Engineer: The target is 2-iminobutanoate/2-iminopropanoate deaminase: MNEAIKTEKAPKAVGAYSQAIKAGGYLYTSGQIPIDPKTGVFVEGGVEAQTKQVMENLKQVIQEAGLDFDDVIKTTIYILDMGDFAAVNKVYEQYFTKTLPARSCVGVASLPKGALVEIELVASYQNK

The starting nanobody, numbered sequentially along its chain, is: DVQLVESGGGLVQAGGSLRLSCAASGFTFPIIQTYWGRQAPGKGREWVSGIWAEDGEAAYASSVKGRFTISRDNAKNTLYLQMNNLKPEDTALYYCARLVRIRRRVKTYWGQGTQVTVSS

Analyst: Every structure and outcome here is a computed prediction, not a laboratory measurement.

Engineer: In the binder's CDR3, K107 grazes target E44, and T108 makes a backbone hydrogen bond to it. Characterise the outcome of K107R with T108E.

Analyst: Predicted binding is impaired, with no reliable pose, so the start remains the incumbent. The added glutamate may repel E44.

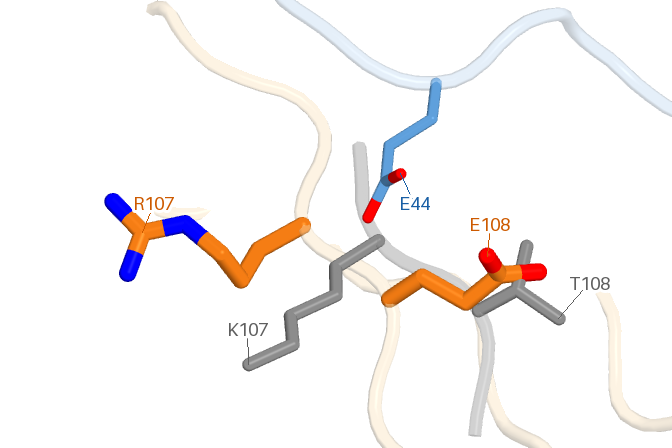
T108E and K107R appear with target E44, old side chains gray, new ones orange and target residues blue. Dashes in these pictures mark polar contacts in a single prediction; the text goes by what most predictions agree on, which may be fewer bonds.

Engineer: CDR2's E54 and E57 engage target K113, and CDR3's L99 rests against target F42. Would E54Y, E57I and L99F make a poorer binder?

Analyst: Yes, a poorer one is predicted. Its placement is uncertain, but losing E57's salt bridge plausibly contributes.

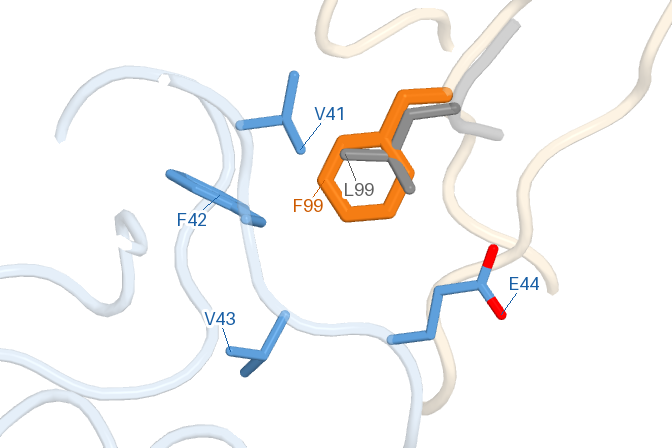
L99F is shown with target V41, F42, V43 and E44.

Engineer: CDR1's I32 touches target F42, while CDR3's R105 and V106 meet target G45. I32D, R105Q and V106I would impair recognition. True?

Analyst: True, modelled recognition suffers, and no clear pose emerges. Aspartate probably suits the nonpolar F42 poorly, though its effect isn't isolated.

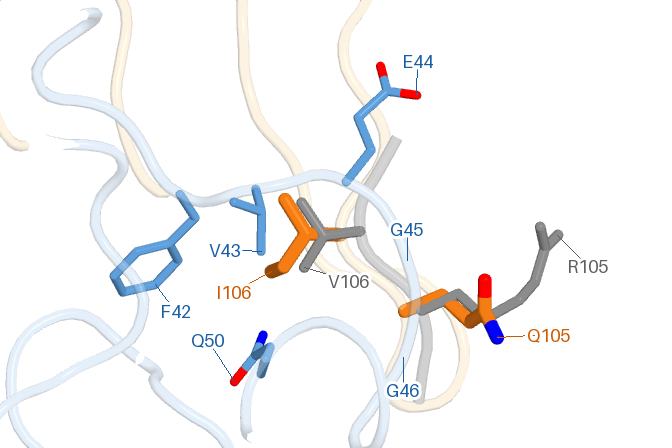
V106I and R105Q are shown with target F42 through G46.

Engineer: CDR1's I31 has no steady target contact. Does I31E leave the target bound more firmly?

Analyst: No, about as firmly in the prediction, so the incumbent stays. The glutamate finds no steady partner either, and binder Q33 stops packing against target V41 at little apparent cost.

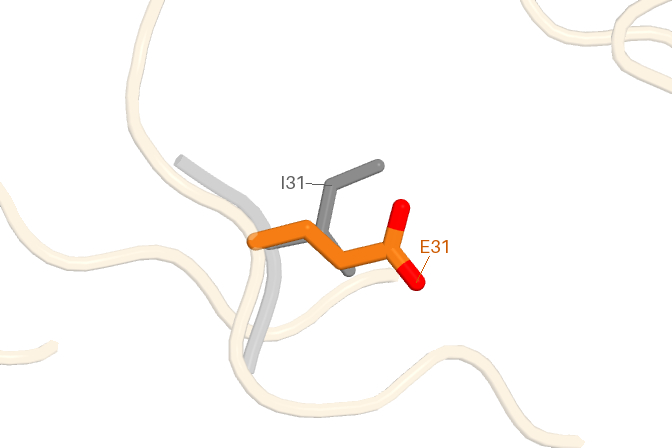
I31E is shown with no target residue close enough to draw.

Engineer: CDR1's F29 also lacks steady contact. Does F29Y make the association less stable?

Analyst: No, computed stability is about the same, and it isn't kept. The pose is uncertain, so contacts can't explain the tie.

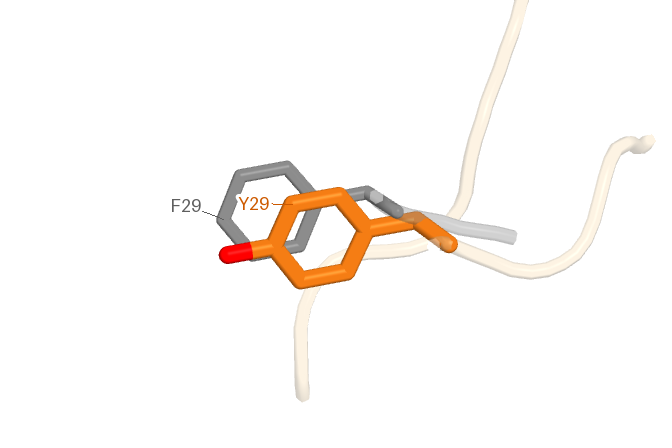
F29Y is shown with no target residue nearby.

Engineer: CDR1's Q33 hydrogen-bonds to target G40's backbone, CDR3's R104 forms salt bridges with target D81 and D84, and binder K107 brushes target E44. Do Q33L, R104Y and K107I improve the binder?

Analyst: It appears not; predicted binding worsens, without a dependable pose. The replacements remove a hydrogen-bonding amide and positive charges, any of which could matter.

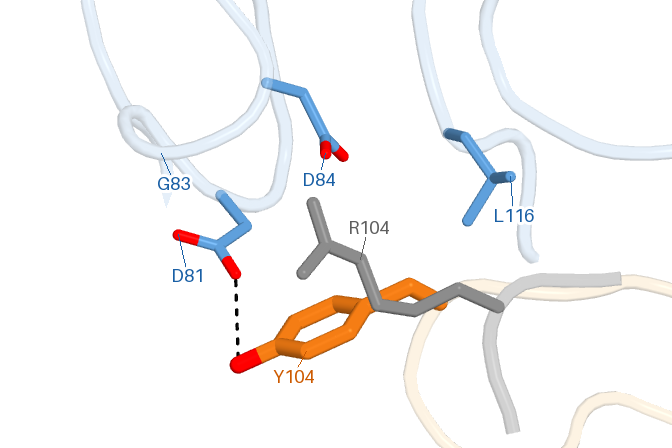
R104Y is shown with target D81, G83, D84 and L116.

Engineer: CDR2's W52 lies against target I35, F42 and K113, and binder R104 pairs with the target aspartates. What is the outcome of W52M with R104M?

Analyst: Impaired binding is predicted, with placement unresolved. Methionine offers neither tryptophan's broad ring nor arginine's charge, so both losses may count.

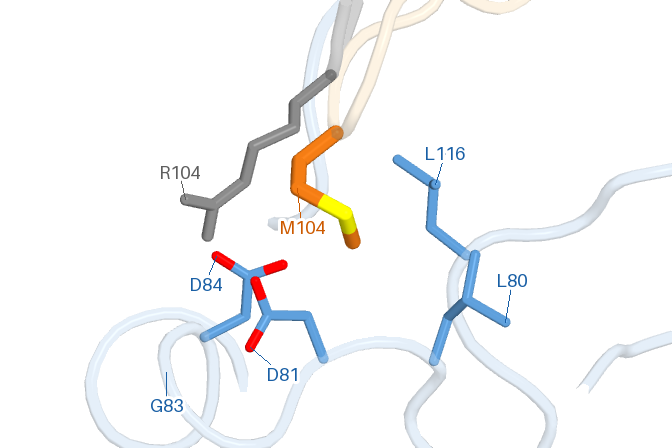
R104M is shown with target L80, D81, D84 and L116.

Engineer: Binder I32 and W52 share target F42, and CDR1's Y35 touches target V41. Suppose I32E, Y35I and W52V were present. Would binding be poorer?

Analyst: Yes, poorer in the prediction, with no trustworthy pose. Removing aromatic rings and adding charge probably spoils the fit to this hydrophobic patch.

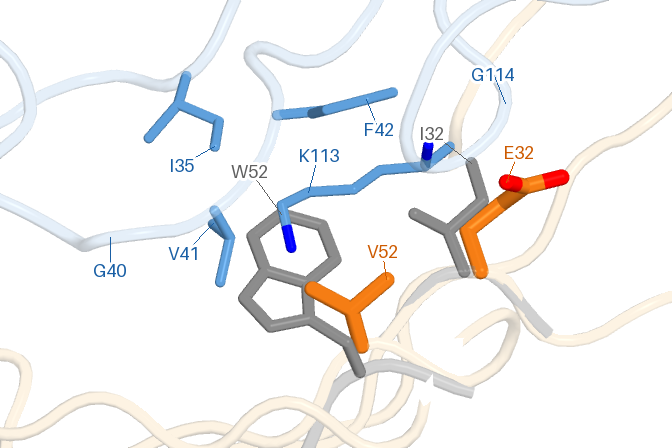
W52V and I32E are shown with target I35, V41, F42 and K113.

Engineer: Binder E54 leans on target K113 and hydrogen-bonds to its backbone. E54Q would impair recognition. True?

Analyst: Not true; predicted recognition improves, and this variant becomes the incumbent. Q54 keeps those contacts and adds a hydrogen bond to target L111's backbone, although binder Q33 loses its packing against target V41. The likely reason is that an amide can donate hydrogen bonds to backbone carbonyls, which a charged carboxylate cannot.

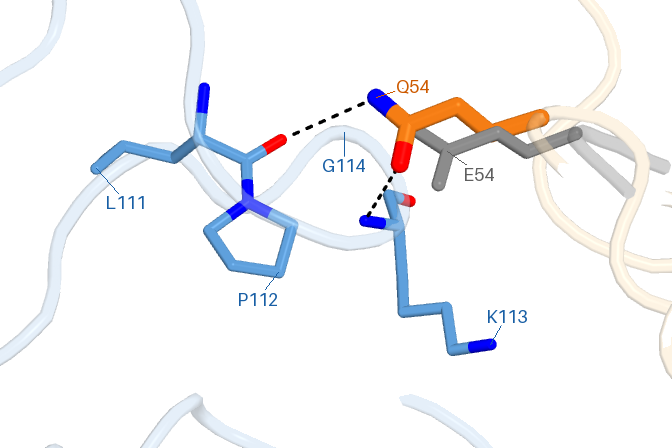
E54Q is shown with target L111, P112, K113 and G114.

Engineer: Binder Q33 and Q54 hydrogen-bond to the target's backbone, and T108 to target E44. Do Q33N, Q54E and T108R give a firmer hold than the incumbent's?

Analyst: No, a looser one is expected, and the pose is unclear. Giving up the amide at 54 may hurt, as may shortening residue 33.

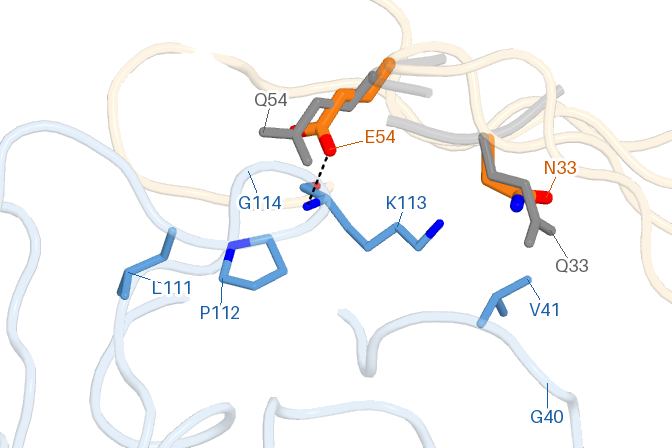
Q54E and Q33N are shown with target G40, V41, L111 and K113.

Engineer: Binder Y35 sits against target V41, and binder K107 skims target E44. Do Y35L and K107T destabilise the association?

Analyst: Yes, it is modelled as less stable, with no settled pose. Leucine may cover V41 less well than a ring, though the lost charge could also matter.

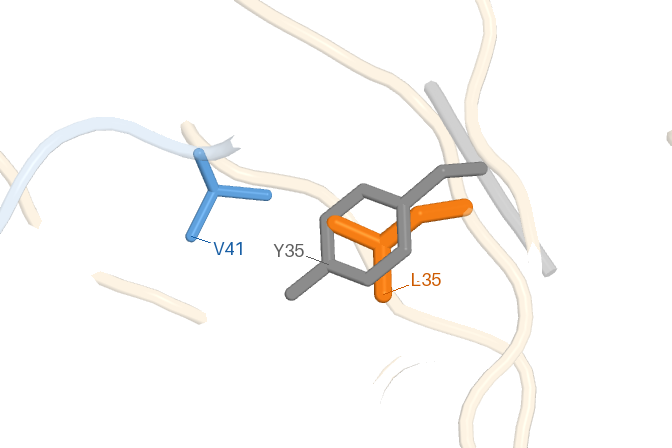
Y35L is shown with target V41.

Engineer: Binder Q33 bonds to target G40, and binder R104 to target D81 and D84. Is the design improved by Q33M with R104F?

Analyst: It appears not; computed binding worsens. The new geometry is doubtful, but these nonpolar side chains presumably forfeit the hydrogen bond and salt bridges.

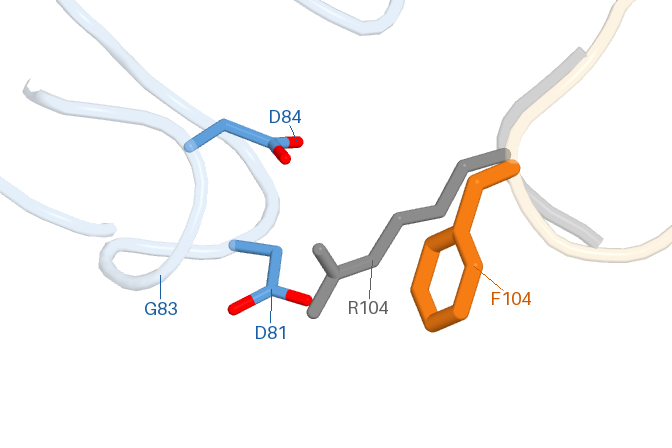
R104F is shown with target D81, G83 and D84.

Engineer: Binder R104 bridges those aspartates, and binder T108 hydrogen-bonds to target E44. Characterise R104K with T108R.

Analyst: Predicted binding is essentially unchanged, so the incumbent stays. K104 retains the salt bridges, suggesting that positive charge is what counts there. R108 keeps the backbone bond to E44 and trades threonine's other hydrogen bond for packing.

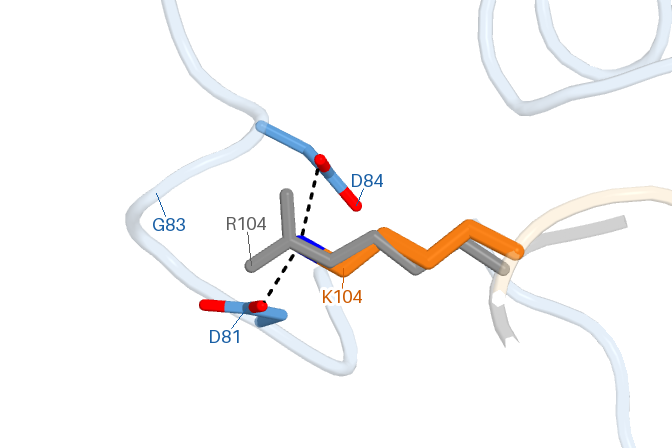
R104K is shown with target D81, G83 and D84.

Engineer: Binder I32 and Y35 touch target F42 and V41 respectively, while CDR3's R101 just reaches target L80, G114 and L116. Would I32T, Y35W and R101E make a poorer binder?

Analyst: Yes, a poorer one is expected. T32 and W35 keep their partners, E101 only grazes L116, and binder Q33 regains V41. These contacts don't readily explain the decline.

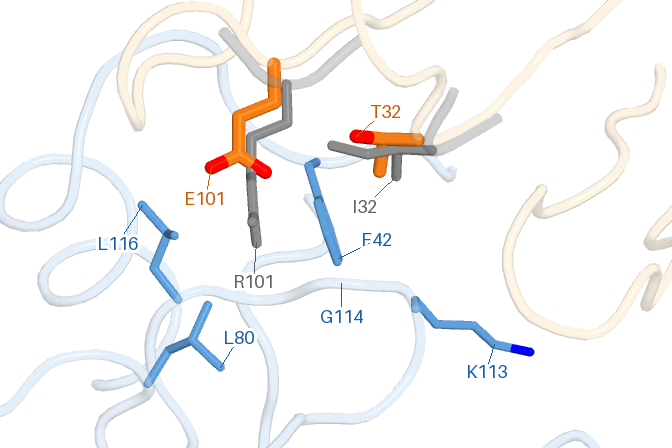
I32T and R101E are shown with target F42, L80, G114 and L116.

Engineer: Binder W52 spans target I35, F42 and K113, and binder T108 bonds to target E44. W52Q with T108R would impair recognition. True?

Analyst: True, predicted recognition is far worse, with no credible pose. Since T108R is tolerated alongside R104K, losing the tryptophan's broad packing is the likelier cause.

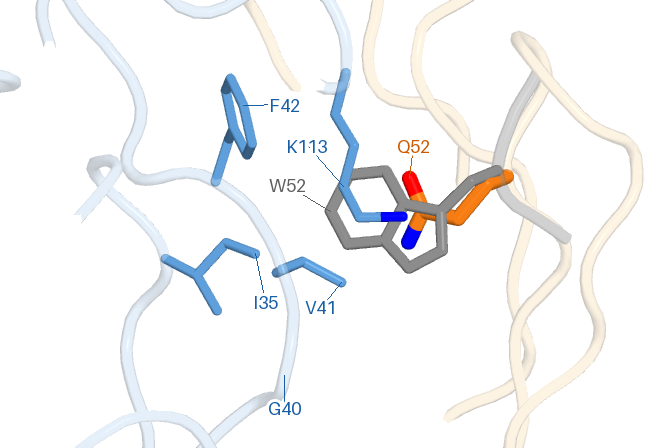
W52Q is shown with target I35, F42 and K113.

Engineer: Binder R101 lightly touches target L116, while binder V106 contacts target E44 and bonds backbone to backbone with target G45. Do R101M and V106L hold the target more firmly?

Analyst: Yes, more firmly in the prediction, making this the incumbent. M101 packs against L116, and L106 adds target F42 to valine's contacts. Better hydrophobic contact is the likely reason, though this comparison can't apportion credit.

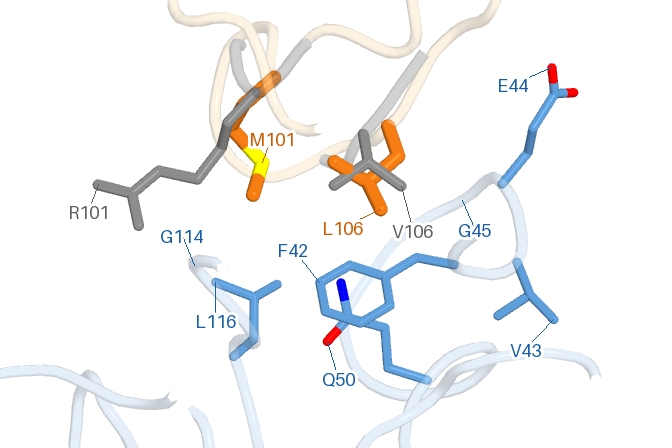
V106L and R101M are shown with target F42, E44, G45 and L116.

Engineer: Binder I32 and Y35 cover target F42 and V41, and CDR2's D55 forms a salt bridge with target K113. Do I32L, Y35G and D55E make the association less stable?

Analyst: Yes, far less stable as modelled, and no reliable placement emerges. Glycine removes the tyrosine's whole side chain, making it the main suspect, but the subtler mutations may contribute.

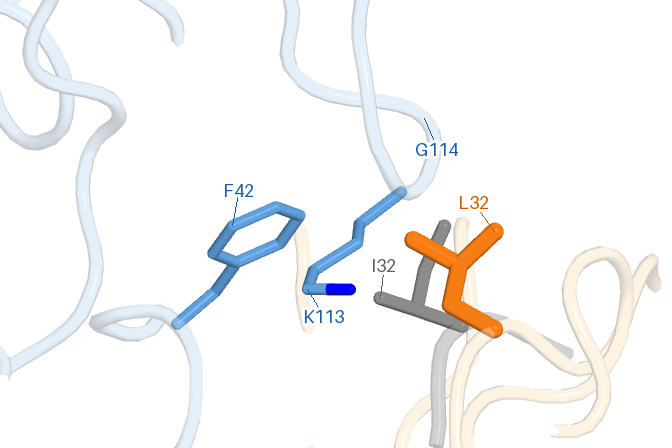
I32L is shown with target F42, K113 and G114.

Engineer: Binder R104 pairs with target D81 and D84, L106 meets target F42, E44 and G45, and T108 bonds to E44. Is the binder improved by R104K, L106V and T108R?

Analyst: It appears so; predicted binding improves, and this becomes the incumbent. K104 keeps the salt bridges, V106 trades F42 for target V43, and R108 forms a salt bridge with E44, which may help. Binder L99 gains target V41, while binder Q33 loses its bond to target G40. Only M101 separates this variant from the earlier, lower-ranked one carrying R104K and T108R, which supports methionine there.

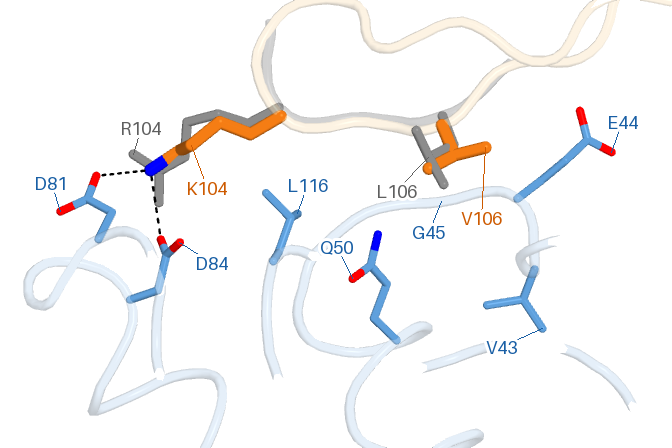
R104K and L106V are shown with target V43, E44, G45, D81 and D84.

Engineer: Which design ranks best overall?

Analyst: The one carrying E54Q, R101M, R104K and T108R. It is predicted to bind far better than the start, with moderate confidence in its interface: DVQLVESGGGLVQAGGSLRLSCAASGFTFPIIQTYWGRQAPGKGREWVSGIWAQDGEAAYASSVKGRFTISRDNAKNTLYLQMNNLKPEDTALYYCARLVMIRKRVKRYWGQGTQVTVSS

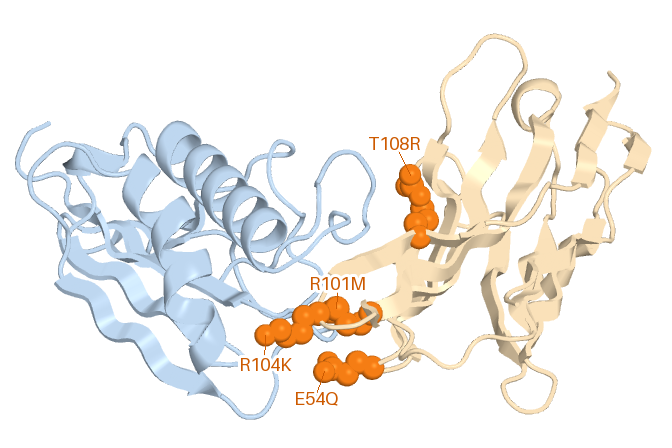
The final complex shows the target pale blue and the binder pale orange, with side chains that differ from the start as orange spheres.

Engineer: What does this target want from a binder?

Analyst: The predictions favor hydrophobic cover for target I35, V41 and F42, supplied by aromatic W52 and Y35 and aliphatic I32 and L99, with binder M101 against target L116. They favor complementary charges around that patch: binder D55 and E57 at target K113, lysine or arginine at 104 for target D81 and D84, and possibly R108 at target E44. The target's exposed loop backbone suits an amide at binder 54 and backbone pairing at binder 106.

Variants that strip those aromatic rings, remove the charge at 104, or put acids at binder 32 or 108 all rank lower. Those changes look best avoided, though each comes bundled with other mutations.